# Nanobody design against antibiotic biosynthesis monooxygenase

The target, antibiotic biosynthesis monooxygenase: MIKVMIGFHKKPDSDIQPVLQKLRSFAMTFQGFKGMESLESDEGGSIIVMEFNWESLDHWKAWKASQVQKQILEDAAGLLLDRPKMSVYKVVPLSGWPTGGSLP

The starting nanobody, numbered sequentially rather than by an antibody scheme: QVQLAETGGGLVQPGGARTLSCAASESISNMYLVGWYRQAPGKPRELVAEISFNGQINYGDSLKGRFTISRDNAANTVNLQMNNLAPEDTALYYCNAWRFIDGKLKEYWGQGTQVTVSS

The predicted pose of the binder on its target:
Amino acid sequence: MIKVMIGFHKKPDSDIQPVLQKLRSFAMTFQGFKGMESLESDEGGSIIVMEFNWESLDHWKAWKASQVQKQILEDAAGLLLDRPKMSVYKVVPLSGWPTGGSLP
Amino acid sequence: QVQLAETGGGLVQPGGARTLSCAASESISNMYLVGWYRQAPGKPRELVAEISFNGQINYGDSLKGRFTISRDNAANTVNLQMNNLAPEDTALYYCNAWRFIDGKLKEYWGQGTQVTVSS
């Protein structure tokens, strides 16, 4: 499981929710897509973080290299102050609590 | 150039049901993504439902499972079944489609069909 955090630095008074929805809509047509959420700071601001979930790094790379993804981001550039910033993480399970174990 | 035509709008009593249909001037099987959006007065346009070329479906967050999208390739339509309608569902409903041509996505919108829920 791969999590990709994508930071969008939006222009004041711009609305990037249509861009995020479009990214979700098209990403769901790719193999290995596992979902996404959009996040913003509880203090507000101009940064929106998208959490993309992929089955594997290769699935993420196929999406990132696609003309579909490139066009969506190119068309959205006018709403942004910067290029989107991407960070890729492997999901590492926390060890410990046994599944189905009894508690005292 | 793709043209989209919505039908099925009109007046509905609260709790009622209605099916919207979107017909395309080209084969729906050529569309990358087809869906329904709605816009109430004074509100932004929001996703209602969408279906992709490979059958993946996504619903808008506020629909509470009352709406169902389906594709009918034989009739060349994308249909939205709306159940248990409430005044909050009053809006202009638009068909939207995307096509992938020559390495580019092309977006198309219908003219919209009005759904009004009132007693």

Every structure and outcome here comes from a prediction, and none is measured in a laboratory.

## CDR1 and CDR3

How does Y32F + I101R compare with the starting nanobody, our first reference?

The pair is computed to be unfavorable and is dropped. In CDR1, Y32 lies against target F26 and T29 and hydrogen-bonds to T29, while I101 in CDR3 makes no lasting contact. Phenylalanine lacks tyrosine's hydroxyl, and arginine adds charge. The variant cannot be placed reliably on the target, and either change could be responsible.

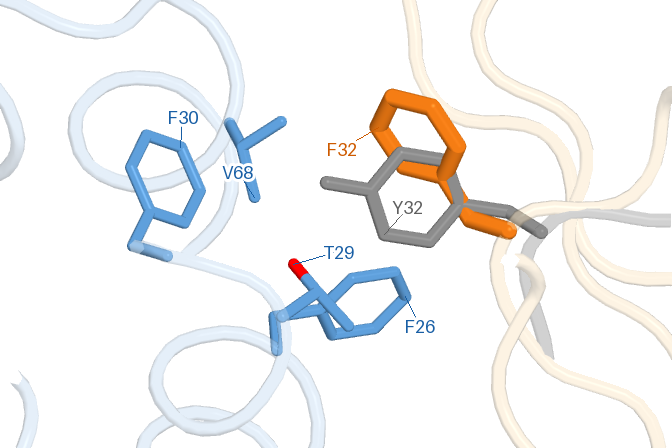
Y32F with target F26, T29, F30 and V68; close-ups show the old side chain in gray, the new in orange and target residues in blue. Each close-up shows one of several predicted models, with close polar atoms joined by dashes; the text follows the consensus of the predictions, so the two can differ.

What does K104R do in CDR3?

This change is computed to be favorable and becomes the reference. Lysine only grazes target Q71, whereas arginine rests against it and forms a salt bridge with target E74. Both are positive, so the gain probably comes from the reach and broad hydrogen-bonding tip of arginine.

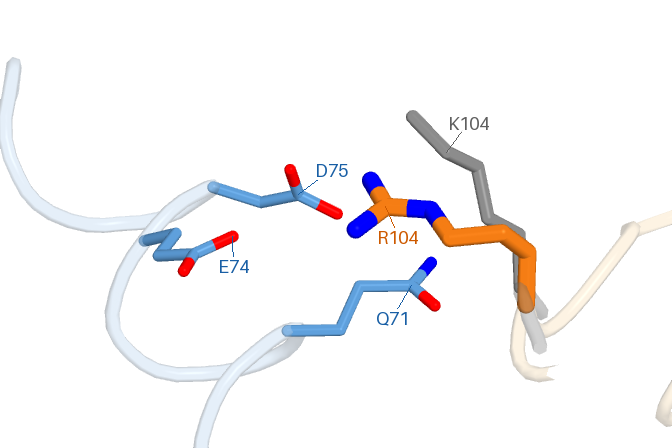
K104R with target Q71, E74 and D75.

And R104D at the same position?

The computed effect is strongly unfavorable, so R104 stays. Where arginine meets target Q71 and E74, aspartate leaves no dependable model of the complex. A short, negative side chain is probably repelled by the target's acidic E74 and D75.

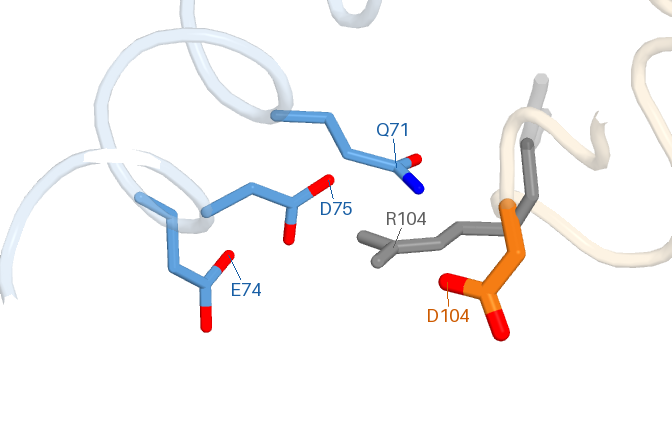
R104D with target Q71, E74 and D75.

## CDR2

How does S52A + N58L fare?

Together they are computed to be favorable, and both enter the reference. N58 lies against target M28, and L58 extends that contact to R24. S52 brushes target M28 and T29, and A52 only T29. Binder L33 also gains contact with target S25. Leucine plausibly suits methionine and the hydrocarbon stem of arginine, though neither change is tested alone.

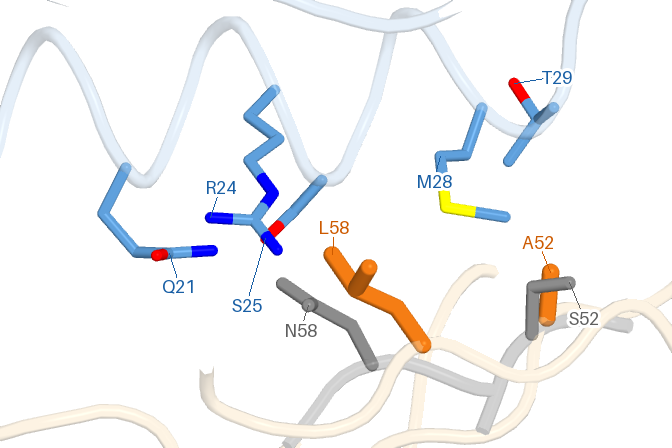
N58L and S52A with target Q21, R24, S25, M28 and T29.

What follows from Q56N + I101V?

Computed to be favorable, this pair is carried forward. Q56 by now only skims target M28, but the shorter N56 settles against it and hydrogen-bonds to its backbone. Neither residue at CDR3 position 101 holds a steady contact. Binder F53 loses packing against target T29, as does binder L105 against Q71. The new hydrogen bond is a plausible source of the gain, but V101 may contribute.

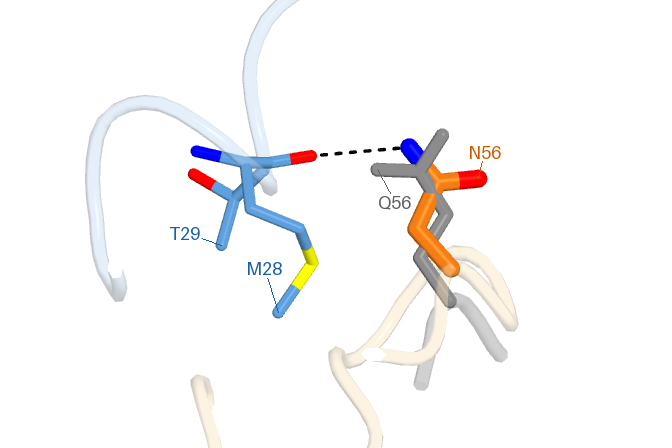
Q56N with target M28 and T29.

## The surface around target F26 and T29

What happens with L58Y + L105F?

The result is computed to be strongly unfavorable, and both leucines stay. Y58 keeps leucine's contacts with target R24 and M28. In CDR3, L105 sits against target F26 and V68, and F105 also reaches K22, Q71 and I72.

Binder E50 gains a salt bridge to target R24, but binder D61 loses its own. The hydrogen bond from binder Y32 to target T29 disappears, as does the contact of framework L47 with target Q21. The larger rings may shift the whole nanobody.

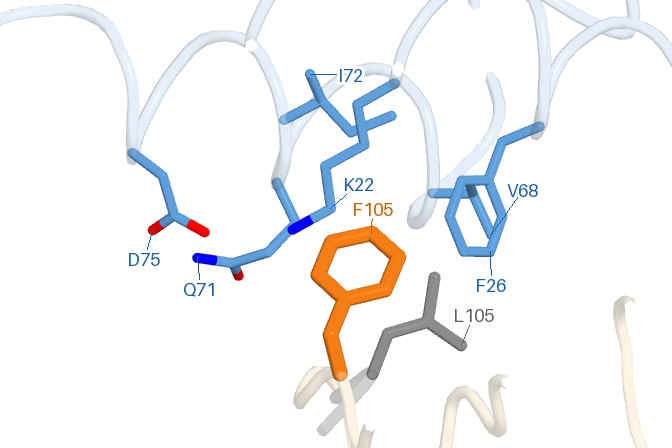
L105F with target K22, F26, V68, Q71, I72 and D75.

How does L33Y + L105F compare?

This pair is computed to be highly unfavorable and is set aside. L33 in CDR1 lies against target S25 and F26, and Y33 adds T29. F105 spreads out as before. Binder Y32 again loses its hydrogen bond, L47 leaves target Q21, and binder E50 loses packing against S25. Extra contacts apparently do not compensate for disturbing the existing fit.

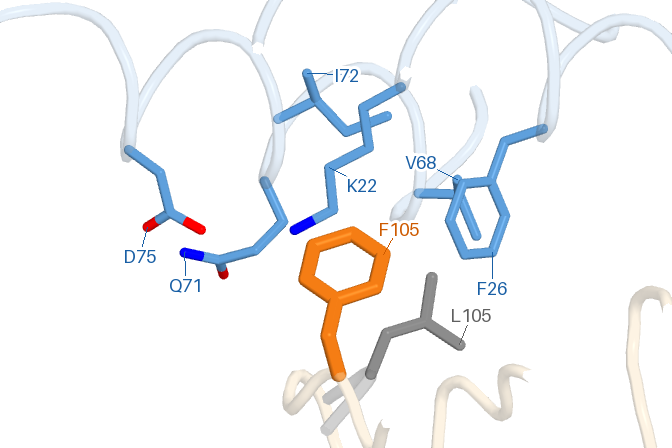
L105F with target K22, F26, V68, Q71, I72 and D75.

What about Y32F + N54Y?

The combination is computed to be markedly unfavorable and is not kept. F32 still meets target F26 and T29 and adds V68, but cannot make tyrosine's side-chain hydrogen bond. In CDR2, N54 hydrogen-bonds to the backbone of target T29, while Y54 only grazes that residue. Binder L47 also leaves target Q21. Losing the polar anchors on T29 probably matters, though their separate costs are unknown.

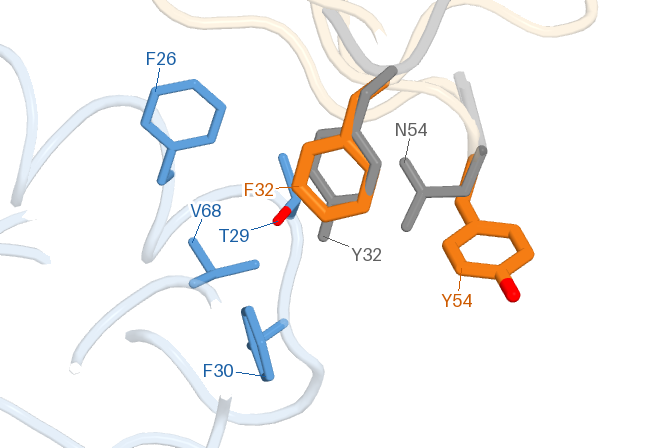
Y32F and N54Y with target F26, T29, F30 and V68.

What does L33Y do by itself?

Alone, it is computed to be strongly unfavorable, so L33 remains. Y33 adds target T29 to leucine's contacts, but binder Y32 loses its hydrogen bond there. Binder L47 and R104 lose packing against target Q21 and Q71, respectively. Tyrosine seems too bulky here, and could account for the L33Y + L105F outcome without any help from F105.

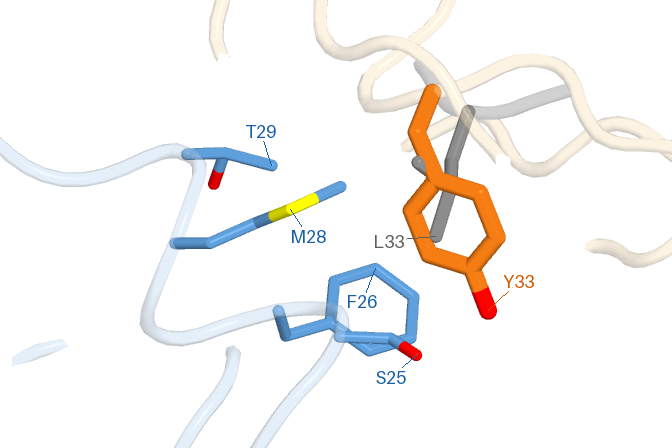
L33Y with target S25, F26, M28 and T29.

How does L33K + L105E turn out?

The computed outcome is very unfavorable, and the reference stands. Both leucines lie against target F26, and with charged replacements no trustworthy binding arrangement emerges. Burying charges beside an aromatic ring is probably costly, although this trial cannot divide the blame.

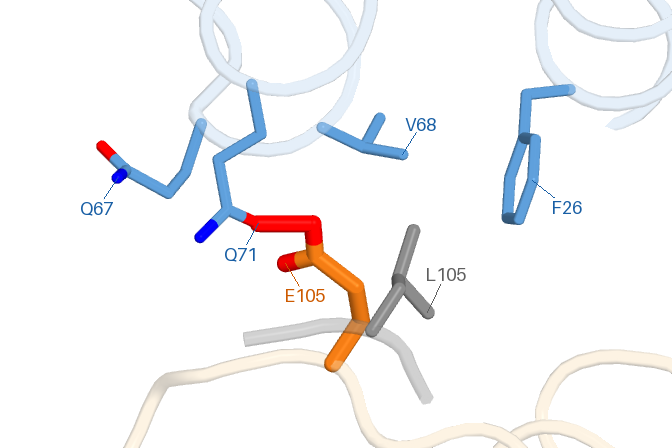
L105E with target F26, Q67, V68 and Q71.

Where does L33N + I57F lead?

It is computed to be sharply unfavorable and is discarded. In the reference, L33 covers target S25 and F26, while I57 in CDR2 just brushes M28. The variant has no reliable modelled position. Asparagine is near leucine in size but polar, which may suit F26 poorly.

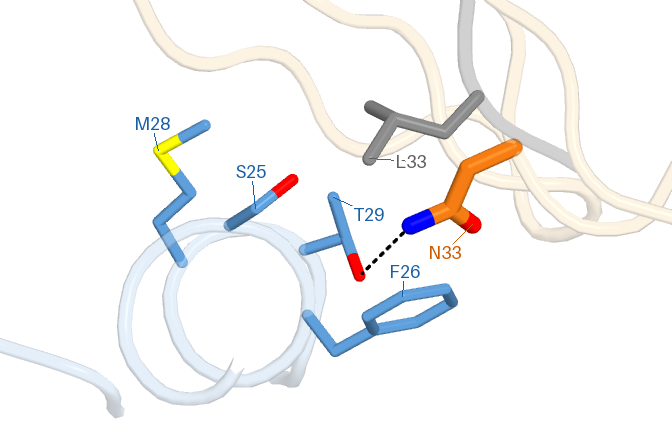
L33N with target S25, F26, M28 and T29.

## CDR2 and CDR3 along the target helices

What is the effect of E50D + F53L?

The pair is computed to be roughly neutral, and the reference is unchanged. The shorter D50 keeps the hydrogen bond to target S25 but gives up packing against S25 and M28. L53 loses phenylalanine's faint contact with target T29. Unless the changes offset each other, those lost contacts seem to matter little.

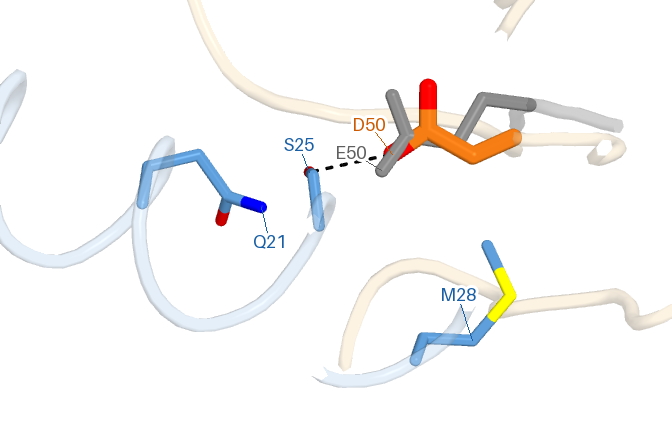
E50D with target Q21, S25 and M28.

How does I57F fare alone?

Its computed effect is about neutral, and it is not adopted. Either side chain only skims target M28. This points to L33N as the likely cause of the L33N + I57F outcome.

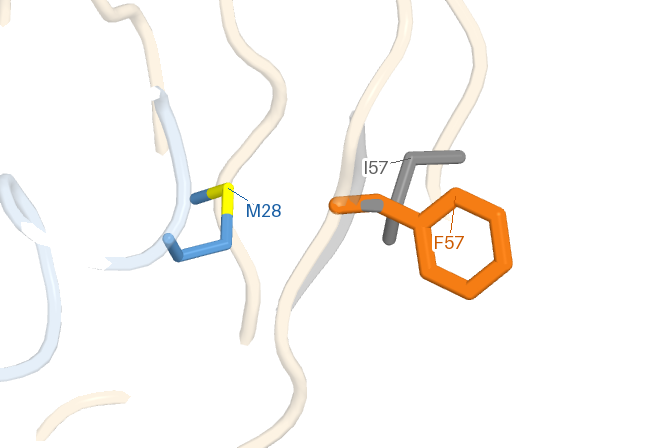
I57F with target M28.

What comes of F53M + F100L?

These changes are computed to be unfavorable and are left behind. M53 loses the light contact with target T29, and L100 in CDR3 grazes target V68, much as F100 does in the reference. Binder L105 regains packing against target Q71, but R104 loses a salt bridge that the reference now makes with target D75. The cost may therefore be indirect.

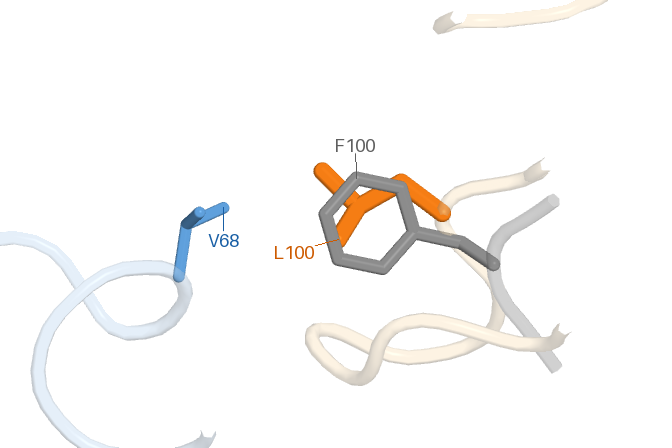
F100L with target V68.

Does I57T make a difference?

It is computed to be essentially neutral, so I57 stays. Threonine brushes target M28 just as isoleucine does. With aromatic and small polar replacements both tolerated, this position appears peripheral.

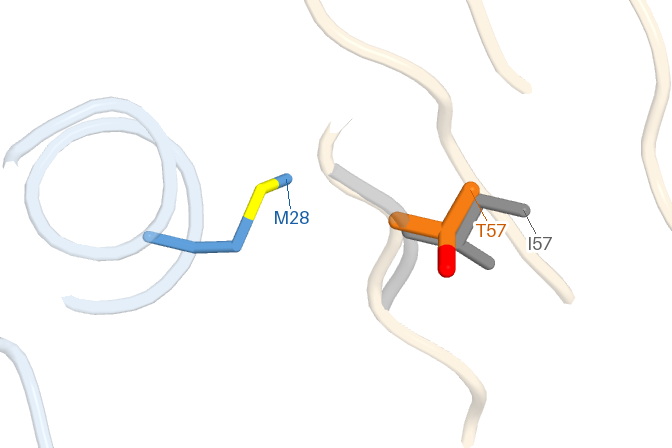
I57T with target M28.

What does W98R do in CDR3?

The change is computed to be strongly unfavorable, and W98 is retained. Tryptophan lies against target K22 and F26, while arginine keeps only F26. Binder R104 also loses its hold on target Q71, E74 and D75. Arginine probably replaces the broad ring poorly and brings positive charge near K22.

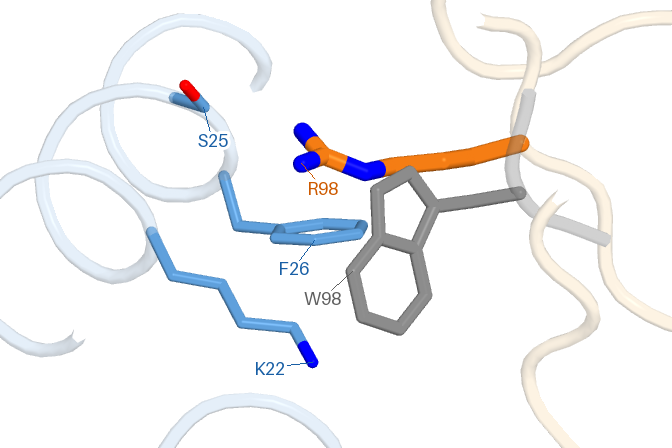
W98R with target K22, S25 and F26.

How does F53L + F100L compare?

The computed result is unfavorable, leaving the reference in place. L53 makes no steady contact and L100 only grazes target V68. Once more, binder L105 gains packing against target Q71 while R104 loses target D75. Since F53L is tolerated alongside E50D, the shared F100L is the likelier cause, though its own contacts do not explain why.

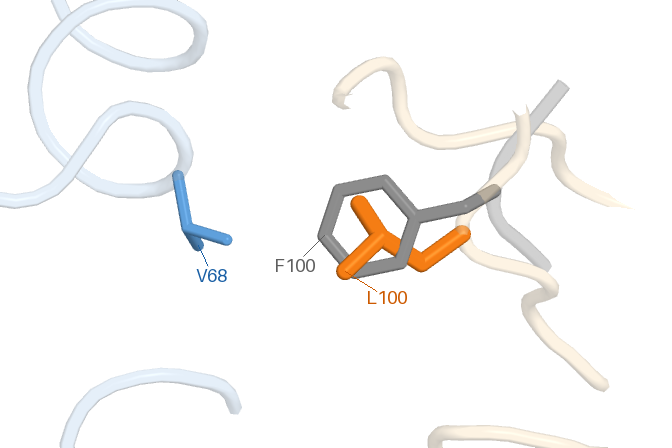
F100L with target V68.

## The whole interface

The best design carries S52A + Q56N + N58L + I101V + K104R. It is computed to be far more favorable than the start, with a confidently predicted interface.

Its sequence: QVQLAETGGGLVQPGGARTLSCAASESISNMYLVGWYRQAPGKPRELVAEIAFNGNILYGDSLKGRFTISRDNAANTVNLQMNNLAPEDTALYYCNAWRFVDGRLKEYWGQGTQVTVSS

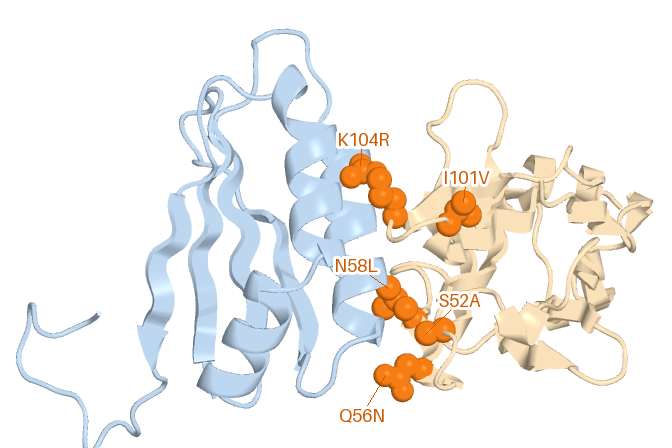
The final complex, with the target in pale blue, the binder in pale orange and side chains that differ from the start as orange spheres.

The predictions favor a snug nonpolar cover over target F26, supplied by binder Y32, L33, W98 and L105. Leucine is preferred at 33 and tryptophan at 98. Leucine is also the best-supported choice at 105, although its replacements are tested only in pairs.

Around that core, the favored design makes hydrogen bonds from binder Y32 to target T29, from E50 to S25, and from N54 and N56 to the backbones of T29 and M28, respectively. Binder L58 covers target R24 and M28, and the small A52 sits against T29. Framework Y37 and L47 meet target Q21.

Charges are favored where they have partners: binder R104 with target E74 and D75, and binder D61 with target R24. Position 57 tolerates variety, and aspartate appears acceptable at 50, while F100 seems worth keeping despite its light contact.

The predictions argue against an acid at 104, arginine at 98, bulky or polar replacements at 33, and changes that add contacts at the expense of the hydrogen bonds to target T29.